The starting design is a nanobody that rests its CDR1 and CDR3 loops against a mostly helical face of its target, a bacterial ParE-like toxin domain-containing protein.

Target sequence: MKIRRSASFFKDYKNLPAQIQIRADKQLLSLVENPKHPSLRIKKLRGTDIFEIRVTQGYRLTFKIEKEFLILRRIGTHDLLKQEGRR

Starting design: QVQLQESGGGLVQAGGSLRLSCAASGRTFSLLDMGWYRQAPGKEREFVATISSGGSTIYADSVKGRFTISRDNAKNTVYLQMNSLKPEDTAVYYCAALFNGLLGPPSRDEARVAYWGQGTQVTVSS

Computed backbone of the complex, before any changes:
Amino acid sequence: MKIRRSASFFKDYKNLPAQIQIRADKQLLSLVENPKHPSLRIKKLRGTDIFEIRVTQGYRLTFKIEKEFLILRRIGTHDLLKQEGRR
Amino acid sequence: QVQLQESGGGLVQAGGSLRLSCAASGRTFSLLDMGWYRQAPGKEREFVATISSGGSTIYADSVKGRFTISRDNAKNTVYLQMNSLKPEDTAVYYCAALFNGLLGPPSRDEARVAYWGQGTQVTVSS
Repeated sequence: MKIRRSASFFKDYKNLPAQIQIRADKQLLSLVENPKHPSLRIKKLRGTDIFEIRVTQGYRLTFKIEKEFLILRRIGTHDLLKQEGRR
Repeated sequence: QVQLQESGGGLVQAGGSLRLSCAASGRTFSLLDMGWYRQAPGKEREFVATISSGGSTIYADSVKGRFTISRDNAKNTVYLQMNSLKPEDTAVYYCAALFNGLLGPPSRDEARVAYWGQGTQVTVSS
């Protein structure tokens, strides 16, 4: 599984507090190593091909899978990401 | 989880050379930035060198020109070639791994380290 990131994800990630960036990196490593790891709390957003994982209590990360690529879409607060399922 | 095991430490005369190795377990080595830190007795742990997953390197000023970090993704191993050793290089050397492949150049920030090895002693006698 190869990771790619959207321009939106890059912008989102750059604007995160450093401690959230560190946790996101660890969660992405877990996602690649073991997507069933309980800490990920992975779920598919209803009516979409978009998946969400937990980064921290208040932060989430979304992605989709295309062929051999895991495409990182957005990262941010839970409220900020509510729009992912509507787009 | 990644487990890291250092080897290659020992006692060496000043001016001599040593090559440290760090074997990594797990399936994600090629995604990791890898690095070396060291801690001398009574001092805080300090950055030595980092190599990104893509092969870019950064070094502490105190070791530039003398130490070379490299990696072999086929063997899941990172190396530190240490030449022209000095007594002040005496320390426990730690292998470190972090996931920083989403952004930019390799980090020297210890807070970003995800996994540490157990350390290997390097002693340089005059």

All structures and outcomes here come from computation, not experiment. Residues are numbered sequentially along each chain, without an antibody numbering scheme.

In CDR1, binder Arg27, Thr28, Leu31 and Leu32 gather around target Leu29, Val32 and Glu33. In CDR3, binder Phe99 and Tyr115 also meet target Leu29, while binder Leu102 and Leu103 reach target Arg5 and Tyr13. Binder Arg112 forms a salt bridge with target Asp25. Each step modifies the parent, meaning the best design so far.

## Step 1: L103F

Q: Binder Leu103 rests against target Tyr13. Is L103F likely to hurt the interaction?

A: No, predicted binding stays about the same, and the parent is kept. The ring reaches target Arg5, Phe9, Phe10 and Leu72, while binder Phe99 trades target Leu28 for Lys26. The gains and losses may cancel.

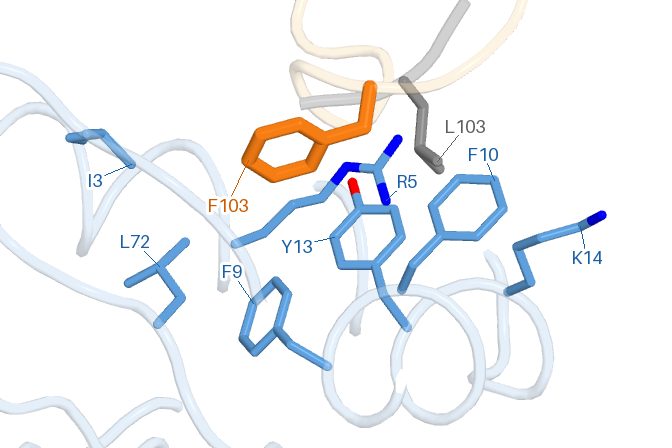
L103F, with the old side chain gray, the new one orange, and target residues including Arg5, Phe9, Phe10 and Tyr13 blue. These views use one predicted model apiece and draw its polar contacts as dashes; the text follows the consensus of the predictions, so the two can differ.

## Step 2: A111V

Q: Binder Ala111, in CDR3, grazes target Ile22. Is A111V a gain or a loss for binding?

A: A predicted loss. The variant has no reliable modelled placement, so contacts cannot explain why.

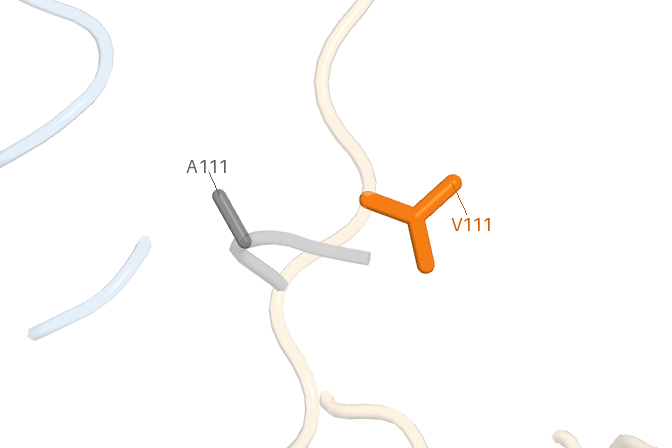
A111V overlaid on the parent's pose, with no target residue close enough to draw.

## Step 3: R112N

Q: Binder Arg112 pairs with target Asp25, hydrogen-bonds to Gln21 and lies against Ile22. What happens when the binder carries R112N?

A: Predicted binding deteriorates, and no dependable arrangement emerges. Short, neutral asparagine cannot form the salt bridge, which is a likely cause.

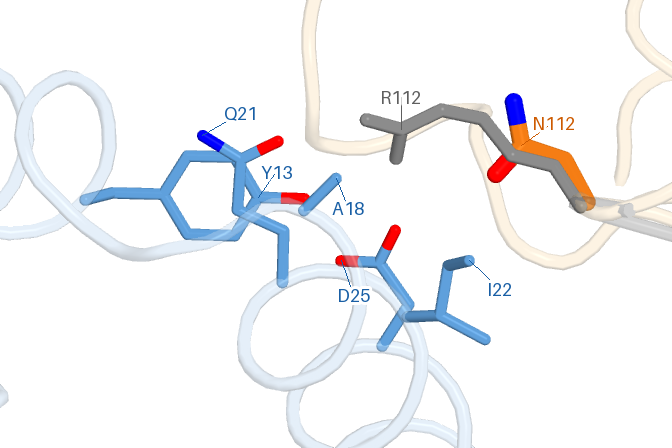
R112N overlaid on the parent's pose, near target Gln21, Ile22 and Asp25.

## Step 4: G101A

Q: Binder Gly101, in CDR3, makes no lasting target contact. With G101A, would the complex be more or less stable?

A: More stable, by prediction, and this becomes the parent. Ala101 touches target Phe9 and Tyr13, and its backbone hydrogen-bonds to target Asp25, although binder Thr28 loses its bond to target Glu33. The methyl group probably fills a small hydrophobic space and steadies the loop.

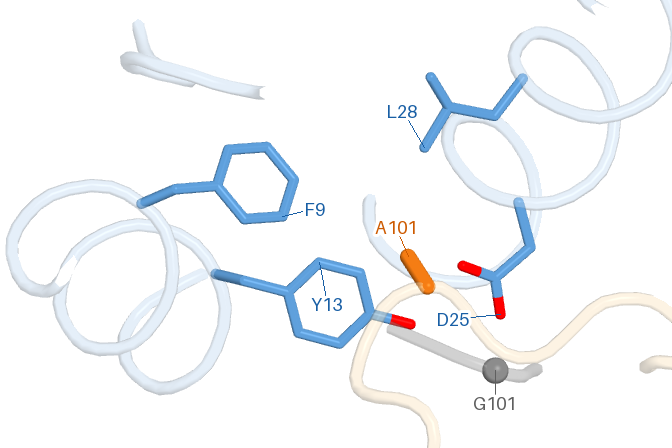
G101A, with the old binder overlaid on the new pose, near target Phe9, Tyr13 and Asp25.

## Step 5: F99L

Q: Binder Phe99 now contacts target Ile3, Asp25, Leu28 and Leu29. Is binding impaired by F99L?

A: Yes, predicted binding is severely impaired, and the binder's position becomes uncertain. In this parent, the broad ring may be needed to seat the loop.

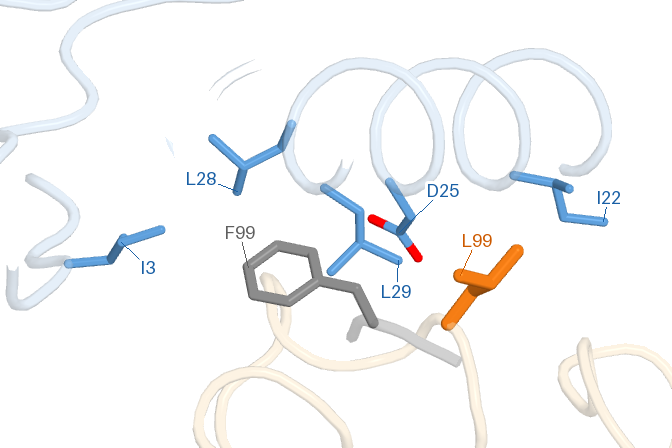
F99L beside target Ile3, Asp25, Leu28 and Leu29.

## Step 6: F99K

Q: Binder Phe99 covers that same largely nonpolar patch. After F99K, does the binder attach better?

A: No, it is predicted to attach far less well, with no convincing placement. Burying a charge among the target's leucines is probably costly.

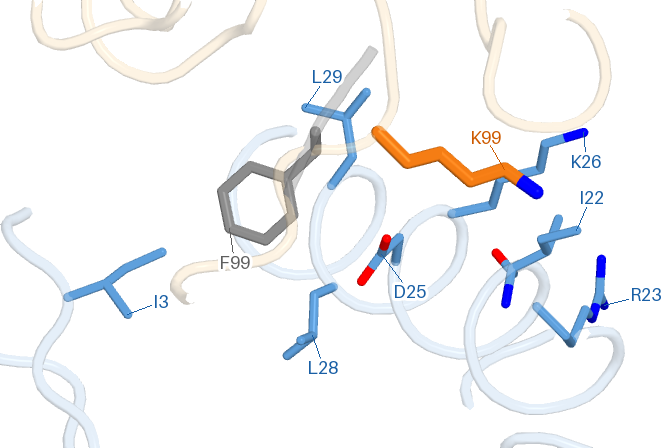
F99K overlaid on the parent's pose, near target Ile3, Asp25, Leu28 and Leu29.

## Step 7: L103G

Q: In the current parent, binder Leu103 leans on target Arg5. Is L103G likely to hurt the interaction?

A: No, it is predicted to help greatly, and it is carried forward. Gly103 only brushes target Arg5, whose hydrogen bond moves from the backbone of binder Leu102 to that of Ala101. Leu102 also gains contact with target Phe9. Glycine's small size and flexibility may let its neighbours settle better.

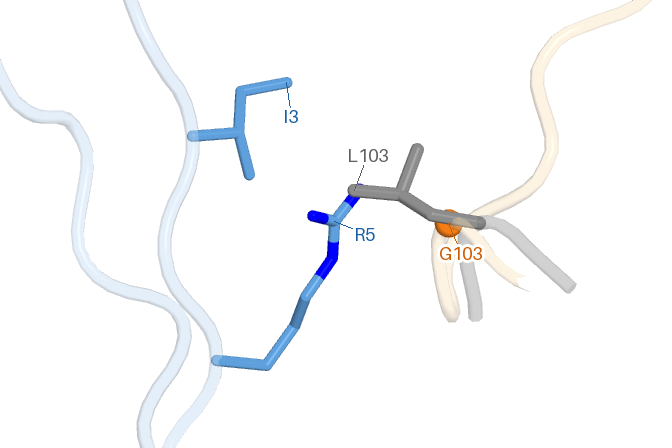
L103G beside target Ile3 and Arg5.

## Step 8: A101D

Q: Binder Ala101 touches target Phe9 and Tyr13, and its backbone bonds to target Arg5 and Asp25. Is A101D a gain or a loss?

A: A large predicted loss, with no trustworthy pose. A carboxylate probably fits poorly beside aromatic rings and the negative charge of target Asp25.

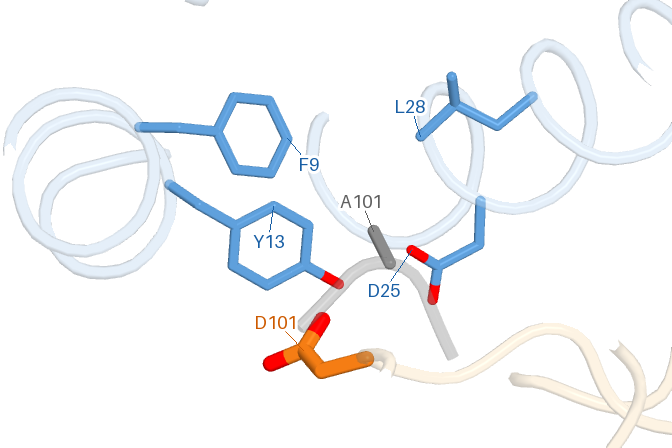
A101D overlaid on the parent's pose, near target Phe9, Tyr13 and Asp25.

## Step 9: N100Y

Q: Binder Asn100, in CDR3, only skims target Arg5 and Asp25. What happens to binding with N100Y?

A: Predicted binding deteriorates sharply, even though the tyrosine contacts target Tyr13. The contacts do not explain this; perhaps asparagine better supports the loop's shape.

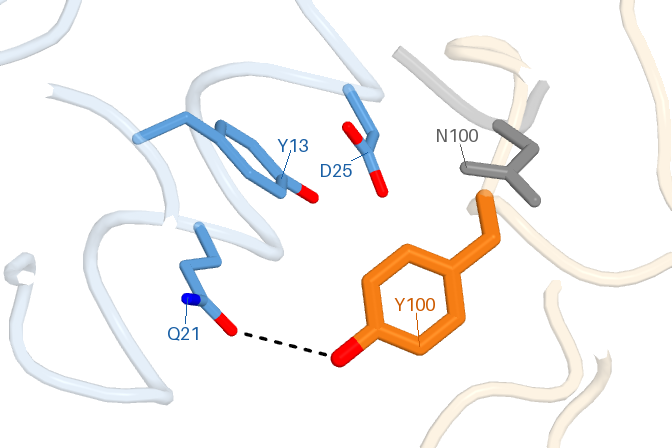
N100Y beside target Tyr13, Gln21 and Asp25.

## Step 10: R112Y

Q: Binder Arg112 now hydrogen-bonds to target Tyr13 in addition to engaging Gln21, Ile22 and Asp25. Would R112Y make the complex more or less stable?

A: Far less stable, as modelled. Tyrosine keeps only the contact with target Ile22, and binder Leu31 loses target Ile3. As with asparagine, the missing charge probably matters.

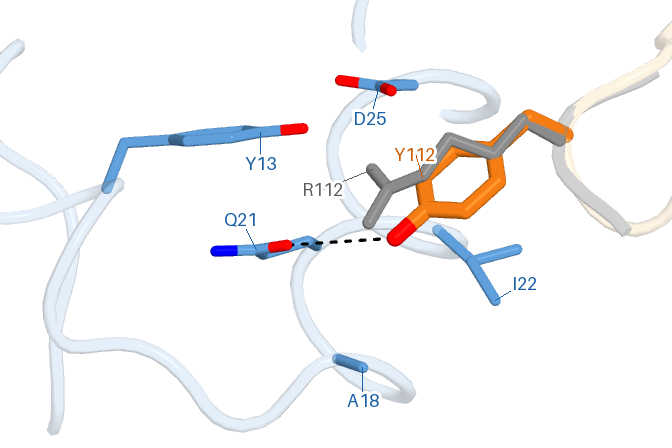
R112Y beside target Tyr13, Gln21, Ile22 and Asp25.

## Step 11: T28N and F99L

Q: Binder Thr28 touches target Val32 and Glu33, while binder Phe99 covers target Ile3, Asp25, Leu28 and Leu29. Is binding impaired by T28N with F99L?

A: Not at all; predicted binding is enhanced, and both substitutions enter the parent. Asn28 hydrogen-bonds to the backbone of target Val32, and Leu99 meets an entirely nonpolar set: target Ile3, Leu28, Leu29 and Val32. Target Glu33 leaves binder Tyr115 and gains binder Val2 and the Arg27 backbone. Binder Leu102 regains its backbone bond to target Arg5.

F99L alone is damaging in step 5, so its effect seems to depend on its surroundings, which now include both Asn28 and Gly103 in the binder. Neither new substitution can be credited separately.

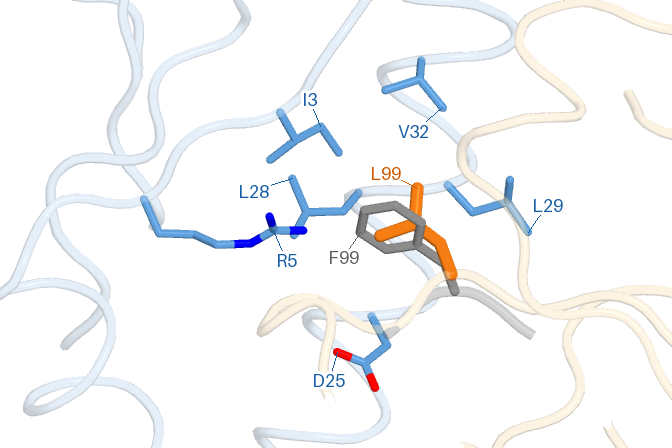
F99L beside target Ile3, Leu28, Leu29 and Val32.

## Step 12: A101Y and R112Q

Q: Binder Ala101 sits against target Phe9 and Tyr13, and binder Arg112 pairs with target Asp25. After A101Y with R112Q, does the binder attach better?

A: No, it is predicted to attach far less well, and its placement is unresolved. Crowding by tyrosine and loss of the salt bridge are both plausible causes.

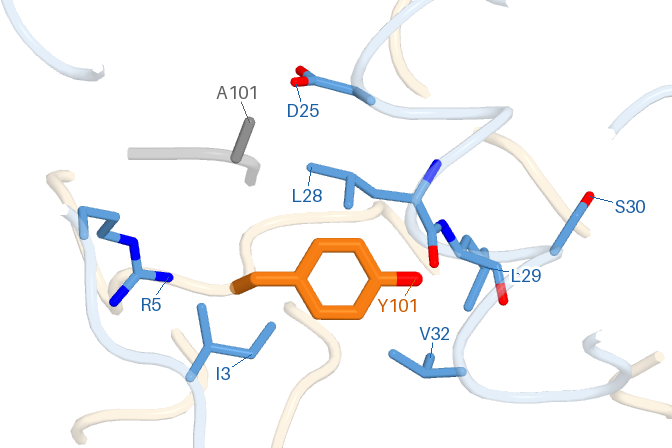
A101Y overlaid on the parent's pose, near target Ile3, Arg5, Asp25 and Leu28.

## Step 13: E110L

Q: Binder Glu110, in CDR3, has no persistent target contact. Is E110L likely to hurt the interaction?

A: Yes, predicted binding weakens. Leucine makes no steady contact either, so the cause may be indirect, such as altered loop shape or charge.

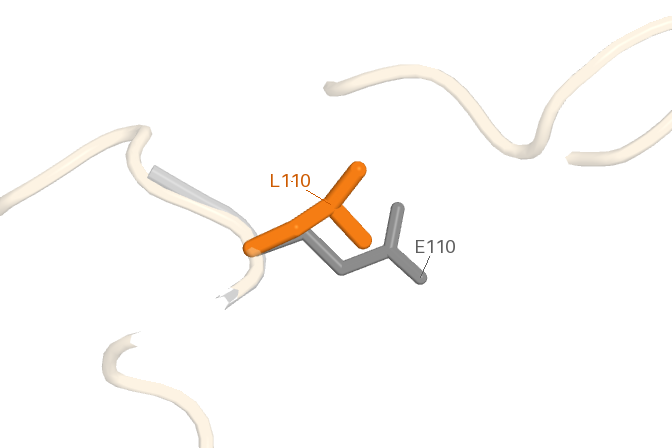
E110L, with no target residue close enough to draw.

## Step 14: A101V

Q: Binder Ala101 still nestles against target Phe9 and Tyr13, its backbone bonded to target Arg5 and Asp25. Is A101V a gain or a loss?

A: A large predicted loss. Valine adds packing against target Asp25 and Leu28 but loses the backbone bond to Asp25. Binder Asn28 gains contacts with target Val32 and Glu33, yet binder Leu31 loses target Val32, and binder Leu102 its bond to target Arg5. The branched side chain probably pushes the loop out of place.

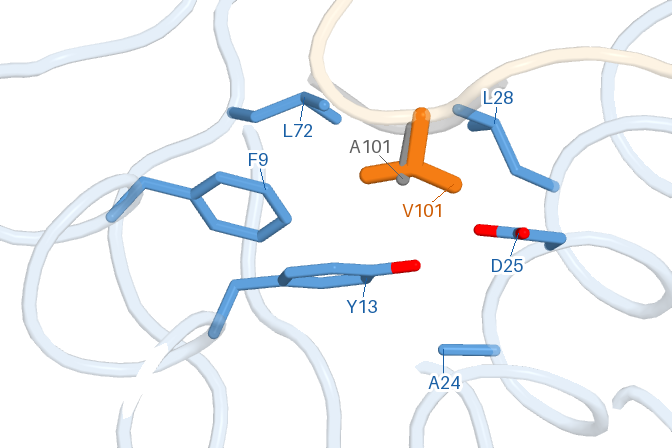
A101V beside target Phe9, Tyr13, Asp25 and Leu28.

## Step 15: D33E and I58L

Q: Binder Asp33 in CDR1 and Ile58 in CDR2 make no steady target contact. What happens with D33E and I58L together?

A: Predicted binding deteriorates. Neither new residue engages the target. The binder's backbone gains a bond from Asn28 to target Glu33 and loses one from Leu102 to target Arg5, suggesting an indirect shift.

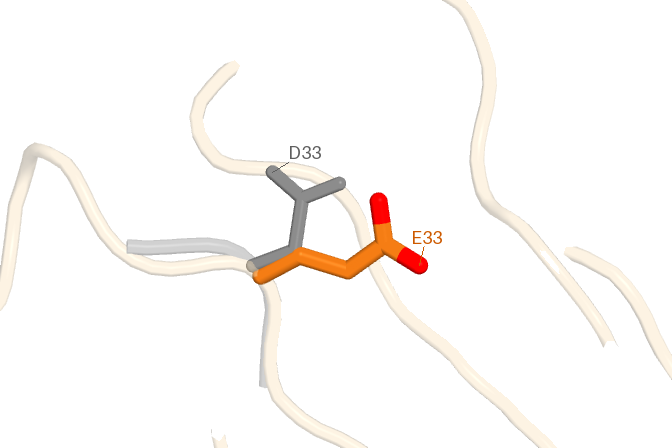
D33E, with no target residue close enough to draw.

## Step 16: S52T and E110L

Q: Binder Ser52, in CDR2, lacks regular target contact, as does Glu110. Would S52T with E110L make the complex more or less stable?

A: Far less stable, by prediction. Both remain off the interface, and a new backbone bond from binder Asn28 to target Glu33 does not explain the drop. E110L alone costs less, so S52T probably adds harm.

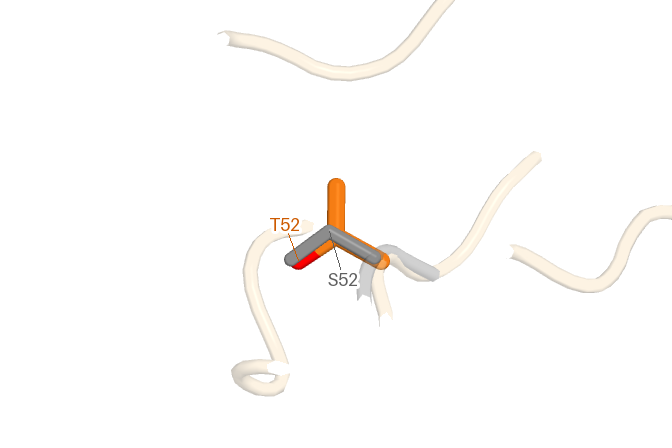
S52T, with no target residue close enough to draw.

## Step 17: S52T and I58L

Q: Neither Ser52 nor Ile58 of the binder steadily touches the target. Is binding impaired by S52T with I58L?

A: Yes, predicted binding is greatly impaired. The contacts are unchanged and offer no explanation; these positions may help support the binding loops.

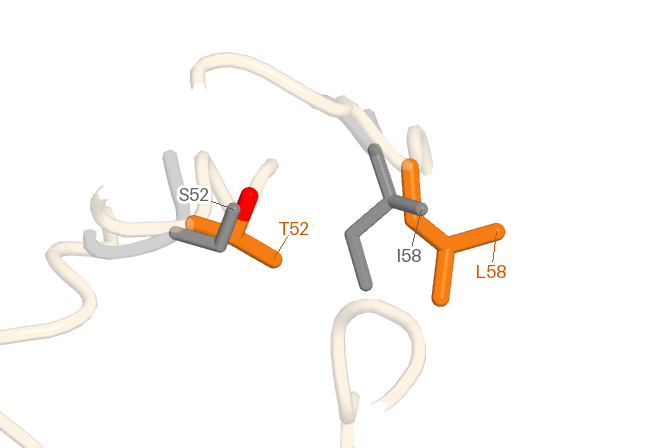
S52T and I58L, with no target residue close enough to draw.

## Step 18: D33E and E110L

Q: Binder Asp33 and Glu110 have no lasting partners on the target. After D33E with E110L, does the binder attach better?

A: No, it is predicted to attach far less well, with no change in contacts to explain it. The loss exceeds that of E110L alone, suggesting that D33E contributes.

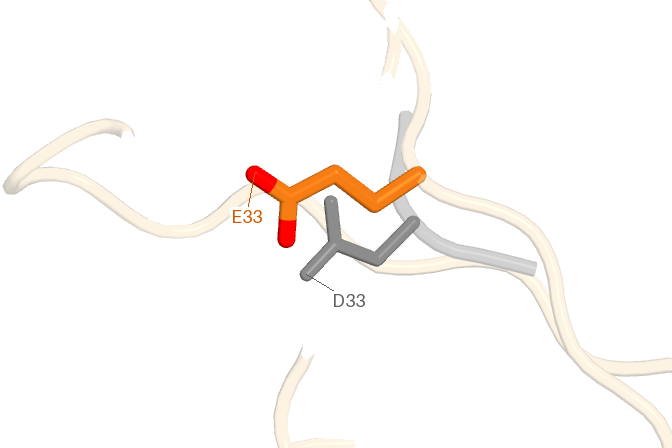
D33E, with no target residue close enough to draw.

## What the target wants

The best design carries T28N, F99L, G101A and L103G. It is predicted to bind far better than the starting design, with a confidently modelled interface.

Final design: QVQLQESGGGLVQAGGSLRLSCAASGRNFSLLDMGWYRQAPGKEREFVATISSGGSTIYADSVKGRFTISRDNAKNTVYLQMNSLKPEDTAVYYCAALLNALGGPPSRDEARVAYWGQGTQVTVSS

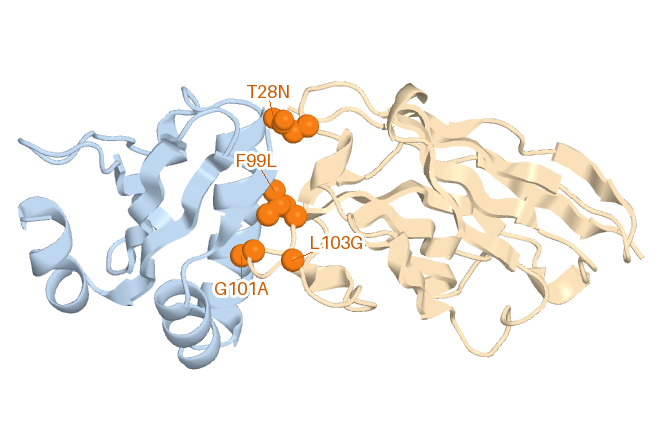
The final complex, with the target pale blue, the binder pale orange and side chains that differ from the start as orange spheres.

The predictions favor a hydrophobic center with polar anchors. Binder position 99 needs a nonpolar side chain against target Ile3, Leu28 and Leu29, with leucine favored only in the design that also has Asn28 and Gly103. Alanine suits binder position 101, fitting target Phe9 and Tyr13 while its backbone bonds to target Arg5 and Asp25. Glycine is favored at binder position 103, beside Leu102, which spreads over target Phe9, Phe10, Tyr13 and Lys14.

At one edge, the predictions favor long, positive binder Arg112 opposite target Asp25. At the other, binder Val2, Arg27, Asn28 and Leu31 hold target Val32 and Glu33, while binder Leu32 and Tyr115 cover target Leu29.

In the binder, the predictions argue against lysine at 99, a bulky ring at 100, added size or negative charge at 101, valine at 111 and loss of Arg112. They also favor leaving Asp33, Ser52, Ile58 and Glu110 alone, even though none steadily touches the target.